Edits to a nanobody against 3-sulfinopropanoyl-CoA desulfinase

The target is the enzyme 3-sulfinopropanoyl-CoA desulfinase, possibly a single domain of it. Its site is mostly helical, with adjoining loops, and mixes hydrophobic and charged side chains. All structures and outcomes here are computational predictions assessed at the interface, not measurements.

Target sequence: MGIASQAIGIARAAFEATVEYVKERKAFGQPIGAFQMTQAKIADMKCKLDAAMLLTLRAAWQKGQFDQGGARFSNEAAIAKLTASEAAMWIAHQALQIHGGMGYSKEMPIERYFRDAKITEIYEGTSEIQRLVIARNETGLR

Starting nanobody, numbered sequentially along the chain: EVQLVESGGGVVQPGGSLRLSCVASRITYDLHLMAWYRQTPGNQRDWLATILGDIAAKYADSVKGRFTVSRDNAKNTVYLQMNSLRPEDTALYYCRDEIHDYWGQGTLVTVSS

A model of the two together, with the target as the first chain:
């Protein structure tokens, strides 16, 4: 599954670490996970993670069909990769913001997860190509 | 079934040059996003370069200025021009379709005196 599977792994790791952190870290006498702003970010992270995972599974299934002589899957492959890579970057960035200074510690996995997603020049360029593929497939225009 | 076939590997002296080819056959789609990787025994495949559509390329720091990717769409072929080769460039070189996740079988490059 290439880029999409790697991106989902990064996103999941960052999300899970963040969920544990917000349950342990306290501010104003309560876990920071109890604050509405933090809860909104956690919910958004989960939504993006699950969406990327389902689209990746769909693309994987359709590749199997194509390998057996079925229909092309370029559109679904590009959608999955674009969604997963953008989700990974967004989730990792939110995780760093929530962890604050602790997110930059070498002992915390968030910095490692962010570095793995930091092939950013590649993500930006490939995201442009993936958008091209999707748009061409959806419009039928060259 | 889609096939990516690399060629052009061989033995070359340090400082020498090689041009690798990756030919795609039996494809029913455009090759929009193609990359080169290399692998030494016991290690994961390392990304080297990606050609982005027709007009742009990105490179790993270890090969910038020495390696150049290019393509010939009429032949469904992607190239890796390798200059100023070093012994540490010795590896099995692969091309990959980054959208559809197809790999070639690889071509061996050996840089030795």
């Amino acid at each position: 599954m290439g880029i999409a599977s790697q991106a989902i792994g990064i996103a999941r790791a960052a999300f899970e670490a963040t969920v544990e952190y917000v349950k342990e870290r306290k501010a104003f006498g309560q876990p920071i996970g109890a604050f509405q702003m933090t809860q909104a970010k956690i919910a958004d992270m989960k939504c993006k993670l699950d969406a990327a995972m389902l689209l990746t599974l769909r693309a994987a299934w359709q590749k199997g069909q194509f390998d057996q002589g079925g229909a092309r899957f370029s559109n679904e492959a590009a959608i999955a990769k674009l969604t997963a890579s953008e989700a990974a970057m967004w989730i990792a960035h939110q995780a760093l913001q929530i962890h604050g200074g602790m997110g930059y510690s070498k002992e915390m996995p968030i910095e490692r997860y962010f570095r793995d997603a930091k092939i950013t020049e590649i993500y930006e360029g490939t995201s442009e190509i993936q958008r091209l593929v999707i748009a061409r497939n959806e419009t039928g225009l060259r | 079934e889609v096939q990516l076939v690399e060629s052009g590997g061989g033995v070359v002296q340090p400082g020498g040059s090689l041009r690798l080819s990756c030919v795609a056959s039996r494809i029913t789609y455009d090759l929009h996003l193609m990359a080169w990787y290399r692998q030494t025994p016991g290690n994961q495949r390392d990304w080297l370069a990606t050609i982005l559509g027709d007009i742009a390329a990105k490179y790993a720091d270890s090969v910038k200025g020495r390696f150049t990717v290019s393509r010939d769409n009429a032949k469904n072929t992607v190239y890796l021009q390798m200059n100023s080769l070093r012994p540490e460039d010795t590896a099995l070189y692969y091309c990959r379709d980054e959208i559809h996740d197809y790999w070639g079988q690889g071509t061996l490059v050996t840089v030795s005196s």

At the start, the binder's CDR1 and CDR2 lie on the target helix bearing Thr126 and Ile129, while CDR3 meets target Lys63, Phe73, Ser74 and Lys81. Each mutant is made from, and compared with, the best design so far, called the incumbent.

The first mutant combines T28D in CDR1 with L52F in CDR2, and is predicted to bind better. Thr28 offered a backbone hydrogen bond to target Arg72, whereas Asp28 packs against it and forms a salt bridge. Phe52 keeps the leucine's contacts with target Gly125, Thr126 and Ile129 and also reaches Ile122. Elsewhere, binder Lys58 gains a salt bridge to target Glu121. Either edit could account for the gain, and both are carried forward.

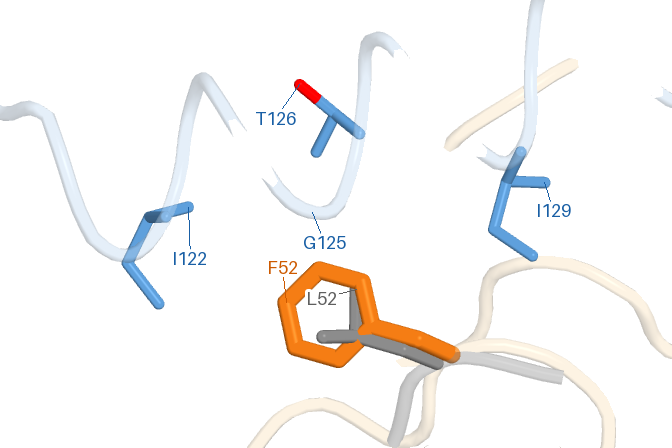
L52F beside target Ile122, Gly125, Thr126 and Ile129, with the old side chain gray, the new one orange and target residues blue. Here and below, any dashes link polar atoms that lie close in one sampled model; a bond that most other predictions lack is treated as absent in the text.

With D30N in CDR1, predicted binding is sharply reduced, and the model cannot place the binder reliably. Asp30 has no steady target contact in the incumbent, so no lost bond explains this. Its negative charge may suit the arginine-rich surroundings.

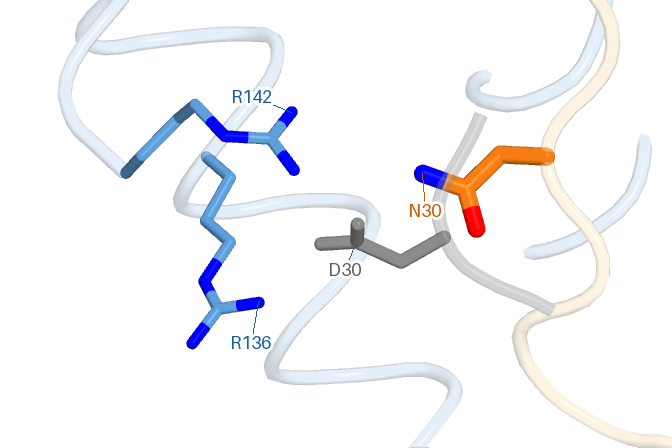
D30N laid onto the incumbent's pose, with target Arg136 and Arg142.

F52L together with E98L in CDR3 ranks far worse and yields no dependable pose. Phe52 packed along the target helix, while Glu98 only grazed target Ile3 and Lys81. Because the starting design accommodates Leu52, suspicion falls on the loss of a polar residue at 98, though that edit is not isolated.

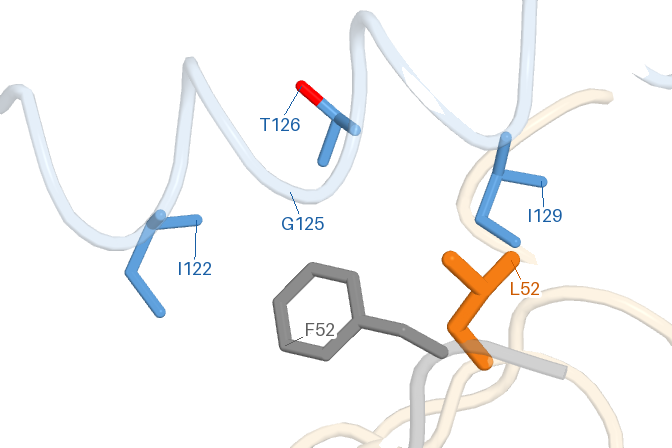
F52L laid onto the incumbent's pose, with target Ile122, Gly125, Thr126 and Ile129.

The modelled interaction gets weaker with L33V in CDR1 and E98Q. The shorter Val33 keeps target Ile129 but loses Thr126. Gln98 hydrogen-bonds to target Lys81 and the Tyr123 backbone, but the binder shifts and its Phe52 leaves Gly125 and Thr126. The new bonds apparently do not make up for that packing.

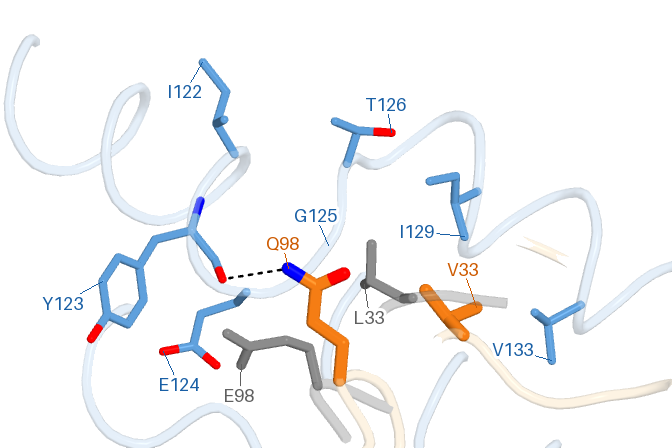
E98Q and L33V, with target residues Ile122 through Thr126, Ile129 and Val133.

A mutant carrying K58R in CDR2 and H100Y in CDR3 is less likely to bind, by the model. Arg58 lies on target Ile129, giving up the lysine's salt bridge to Glu121. Tyr100 adds target Phe66 and Ala77 to the histidine's packing on Phe73 and Ser74, but loses the backbone bond to Lys63. The pose moves, and binder Leu33, Trp47 and Phe52 all lose helix contacts, a plausible source of the decline.

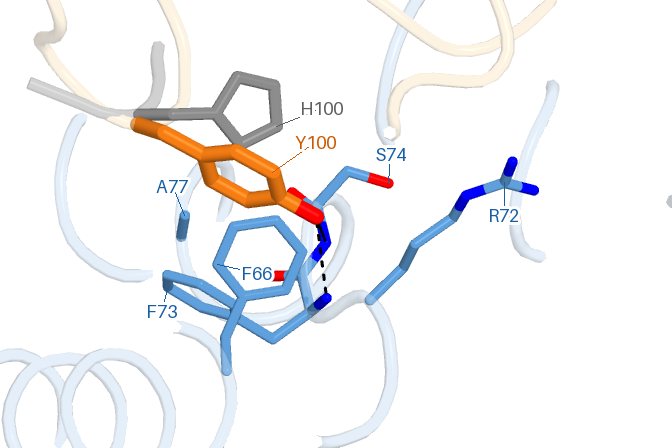
H100Y among target Phe66, Arg72, Phe73, Ser74 and Ala77.

F52Y and K58L together are predicted to bind much worse, with no trustworthy pose. Tyrosine brings a hydroxyl to a largely nonpolar contact, and leucine cannot form a salt bridge with target Glu121. Either could be responsible.

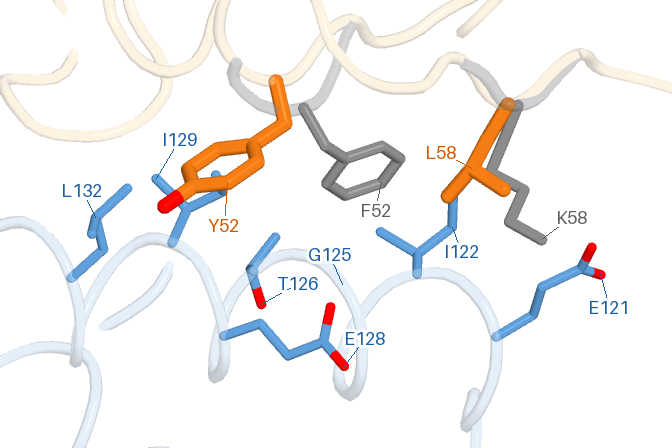
F52Y and K58L laid onto the incumbent's pose, with target residues including Glu121, Ile122, Thr126 and Ile129.

Pairing E98Y with I99M in CDR3 reduces predicted binding. Tyr98 merely brushes target Lys81. Met99 packs on target Ala77, Ala78 and Gln130, where isoleucine made only glancing contact, but binder Tyr102 loses target Phe66. Extra packing at 99 does not suffice in this combination.

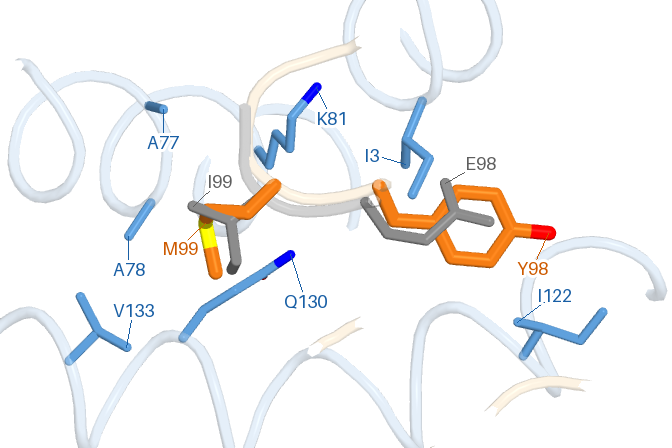
I99M and E98Y, with target residues including Ile3, Ala77, Ala78, Lys81 and Gln130.

F52V alone ranks worse. Valine makes no steady contact with the helix that phenylalanine covered, and binder Trp47 also loses target Ile122. This surface seems to need a longer side chain.

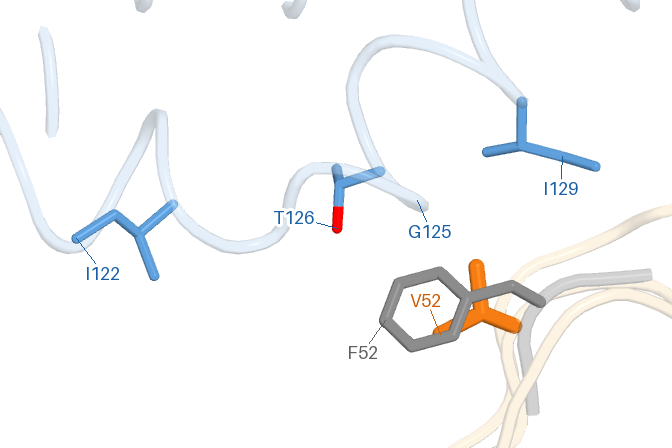
F52V opposite target Ile122, Gly125, Thr126 and Ile129.

When D30T is combined with I99P, the modelled interaction gets far weaker and the pose is uncertain. Neither original residue made firm contact. Threonine removes the charge, as asparagine did, and proline may distort CDR3 just ahead of binder His100 and Asp101, whose backbones bond to target Lys63.

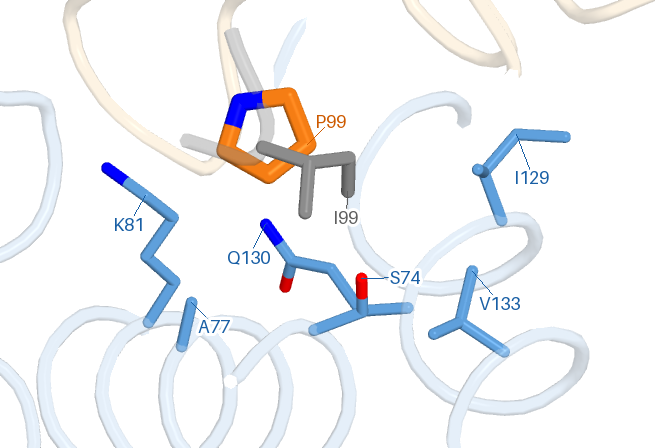
I99P laid onto the incumbent's pose, with target residues including Ser74, Ala77, Lys81 and Val133.

D101Y in CDR3 is far less likely to bind, by the model, which finds no reliable placement. Asp101 formed a salt bridge with target Lys81 as well as its backbone bond to Lys63. A bulky, neutral ring is probably a poor substitute near these lysines.

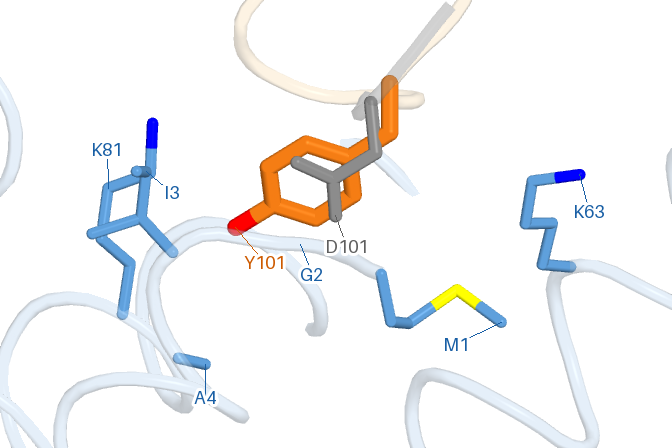
D101Y with target residues Met1 through Ala4, Lys63 and Lys81.

Predicted binding also drops steeply with H32W in CDR1, again without a credible pose. His32 rested on target Val133, and the larger indole may not fit against that helix.

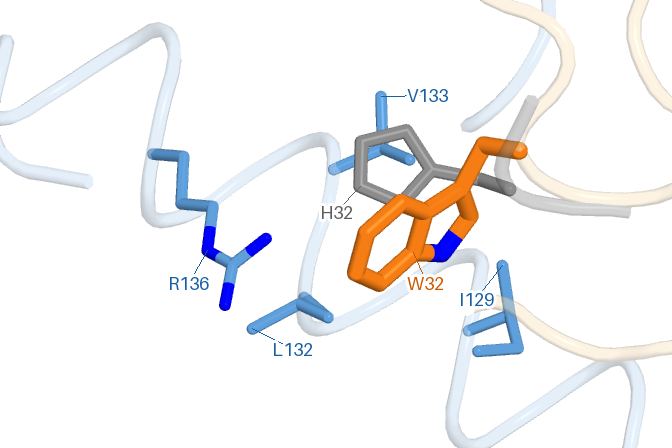
H32W laid onto the incumbent's pose, with target Ile129, Leu132, Val133 and Arg136.

The mutant with I55V in CDR2 and E98D ranks worse. Val55 loses the isoleucine's light touch on target Glu128 and Ile129. Asp98 gains a backbone bond to target Lys81, but the bonds from binder Arg26 to target Phe66 and from binder Lys58 to target Glu121 disappear. Keeping the charge at 98 is not enough in this pairing.

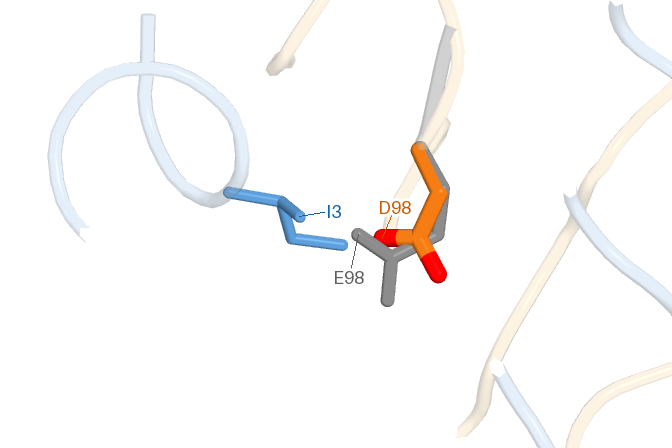
E98D near target Ile3.

With I99L, the modelled interaction gets stronger. Leucine packs on target Ala77, Ala78 and Val133, a patch that isoleucine only skimmed. Branching farther from the backbone probably lets it fit these small nonpolar side chains. The gain comes despite the loss of the salt bridge between binder Lys58 and target Glu121. This mutant becomes the incumbent, and in it binder Asp30 forms a salt bridge with target Arg72 and a hydrogen bond with Ser74.

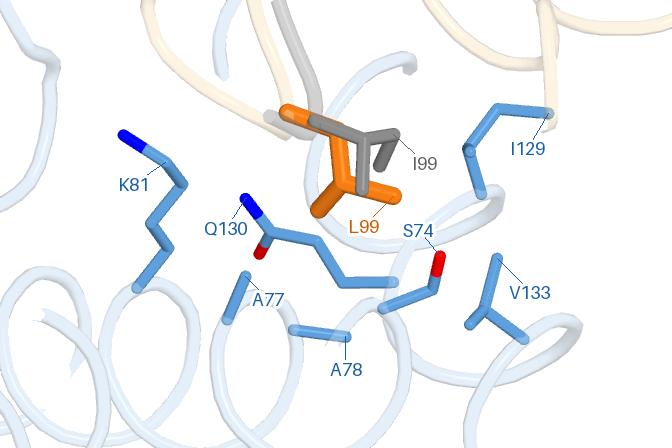
I99L among target residues including Ala77, Ala78, Lys81 and Val133.

D30Y with F52S is predicted to bind far worse. Tyr30 loses the bonds to target Arg72 and Ser74, and Ser52 loses the packing on Gly125, Thr126 and Ile129. The binder shifts, drawing its Leu99 off target Val133. Both losses plausibly contribute.

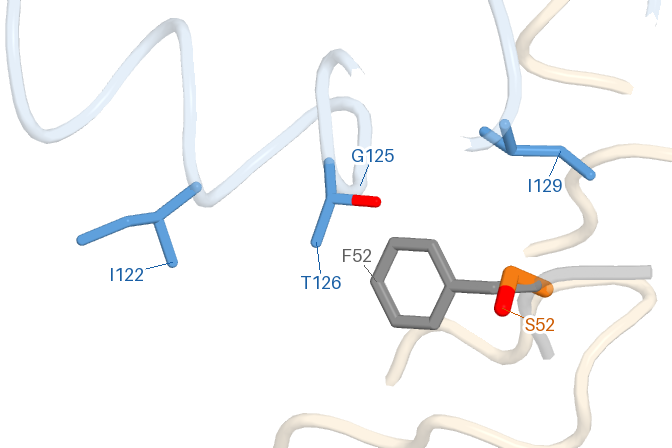
F52S opposite target Ile122, Gly125, Thr126 and Ile129.

Combining D28G and L99V ranks much worse and leaves the pose unresolved. Glycine may loosen CDR1 where the Asp28 backbone bonded to target Arg72. Valine is probably too short to span the patch that Leu99 covered.

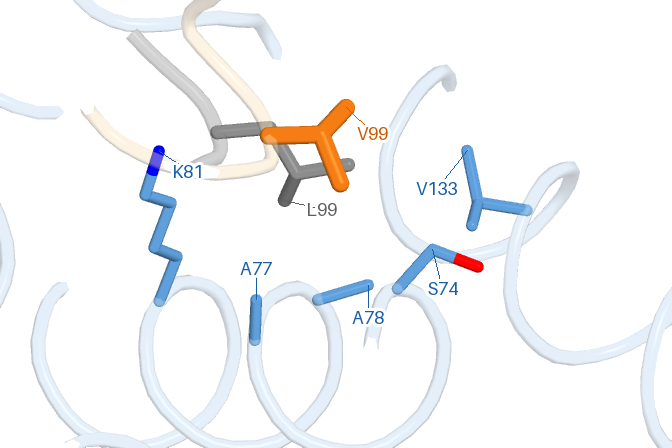
L99V laid onto the incumbent's pose, with target Ser74, Ala77, Ala78, Lys81 and Val133.

D28M on its own greatly reduces predicted binding. Methionine scarcely reaches target Arg72, the backbone bond is gone, and binder Asp61 loses its salt bridge to target Lys118. Since threonine also made that backbone bond, a short polar residue appears to suit this position.

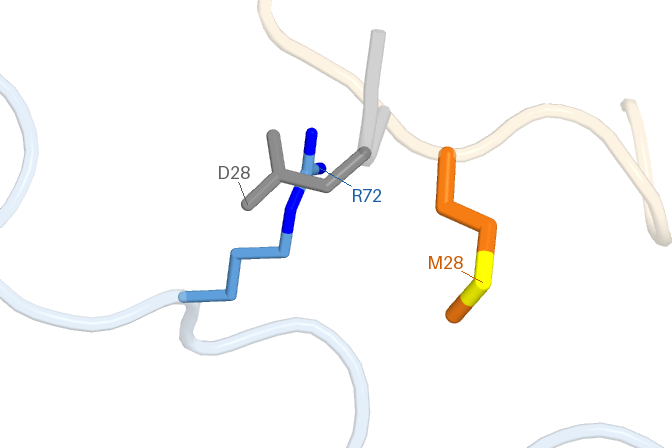
D28M beside target Arg72, with the incumbent laid onto the mutant's pose.

The best design carries T28D, L52F and I99L. It ranks far better than the start, although its predicted interface is only moderately confident.

Final sequence: EVQLVESGGGVVQPGGSLRLSCVASRIDYDLHLMAWYRQTPGNQRDWLATIFGDIAAKYADSVKGRFTVSRDNAKNTVYLQMNSLRPEDTALYYCRDELHDYWGQGTLVTVSS

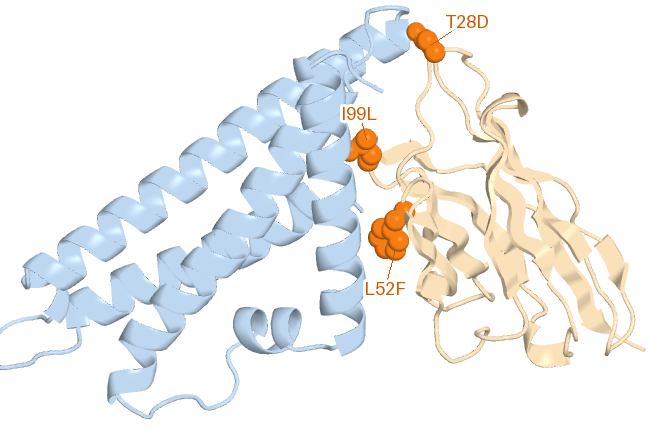
The final complex, with the target pale blue, the binder pale orange and side chains that differ from the start as orange spheres.

For this target, the predictions favor hydrophobic packing flanked by acidic residues. Binder Phe52, alongside Leu33 and Trp47, covers the target helix from Ile122 to Ile129, and Leu99 fits the patch of target Ala77, Ala78 and Val133. Binder Asp28 and Asp30 face target Arg72, Asp101 pairs with target Lys81, and the backbones of His100 and Asp101 hold target Lys63. The predictions disfavor replacing these aspartates with neutral residues, placing a small side chain at 52, and enlarging His32. They also lean toward keeping Glu98 and His100, though both were changed only alongside other edits. New contacts are not expected to help when they come at the cost of packing on the helix.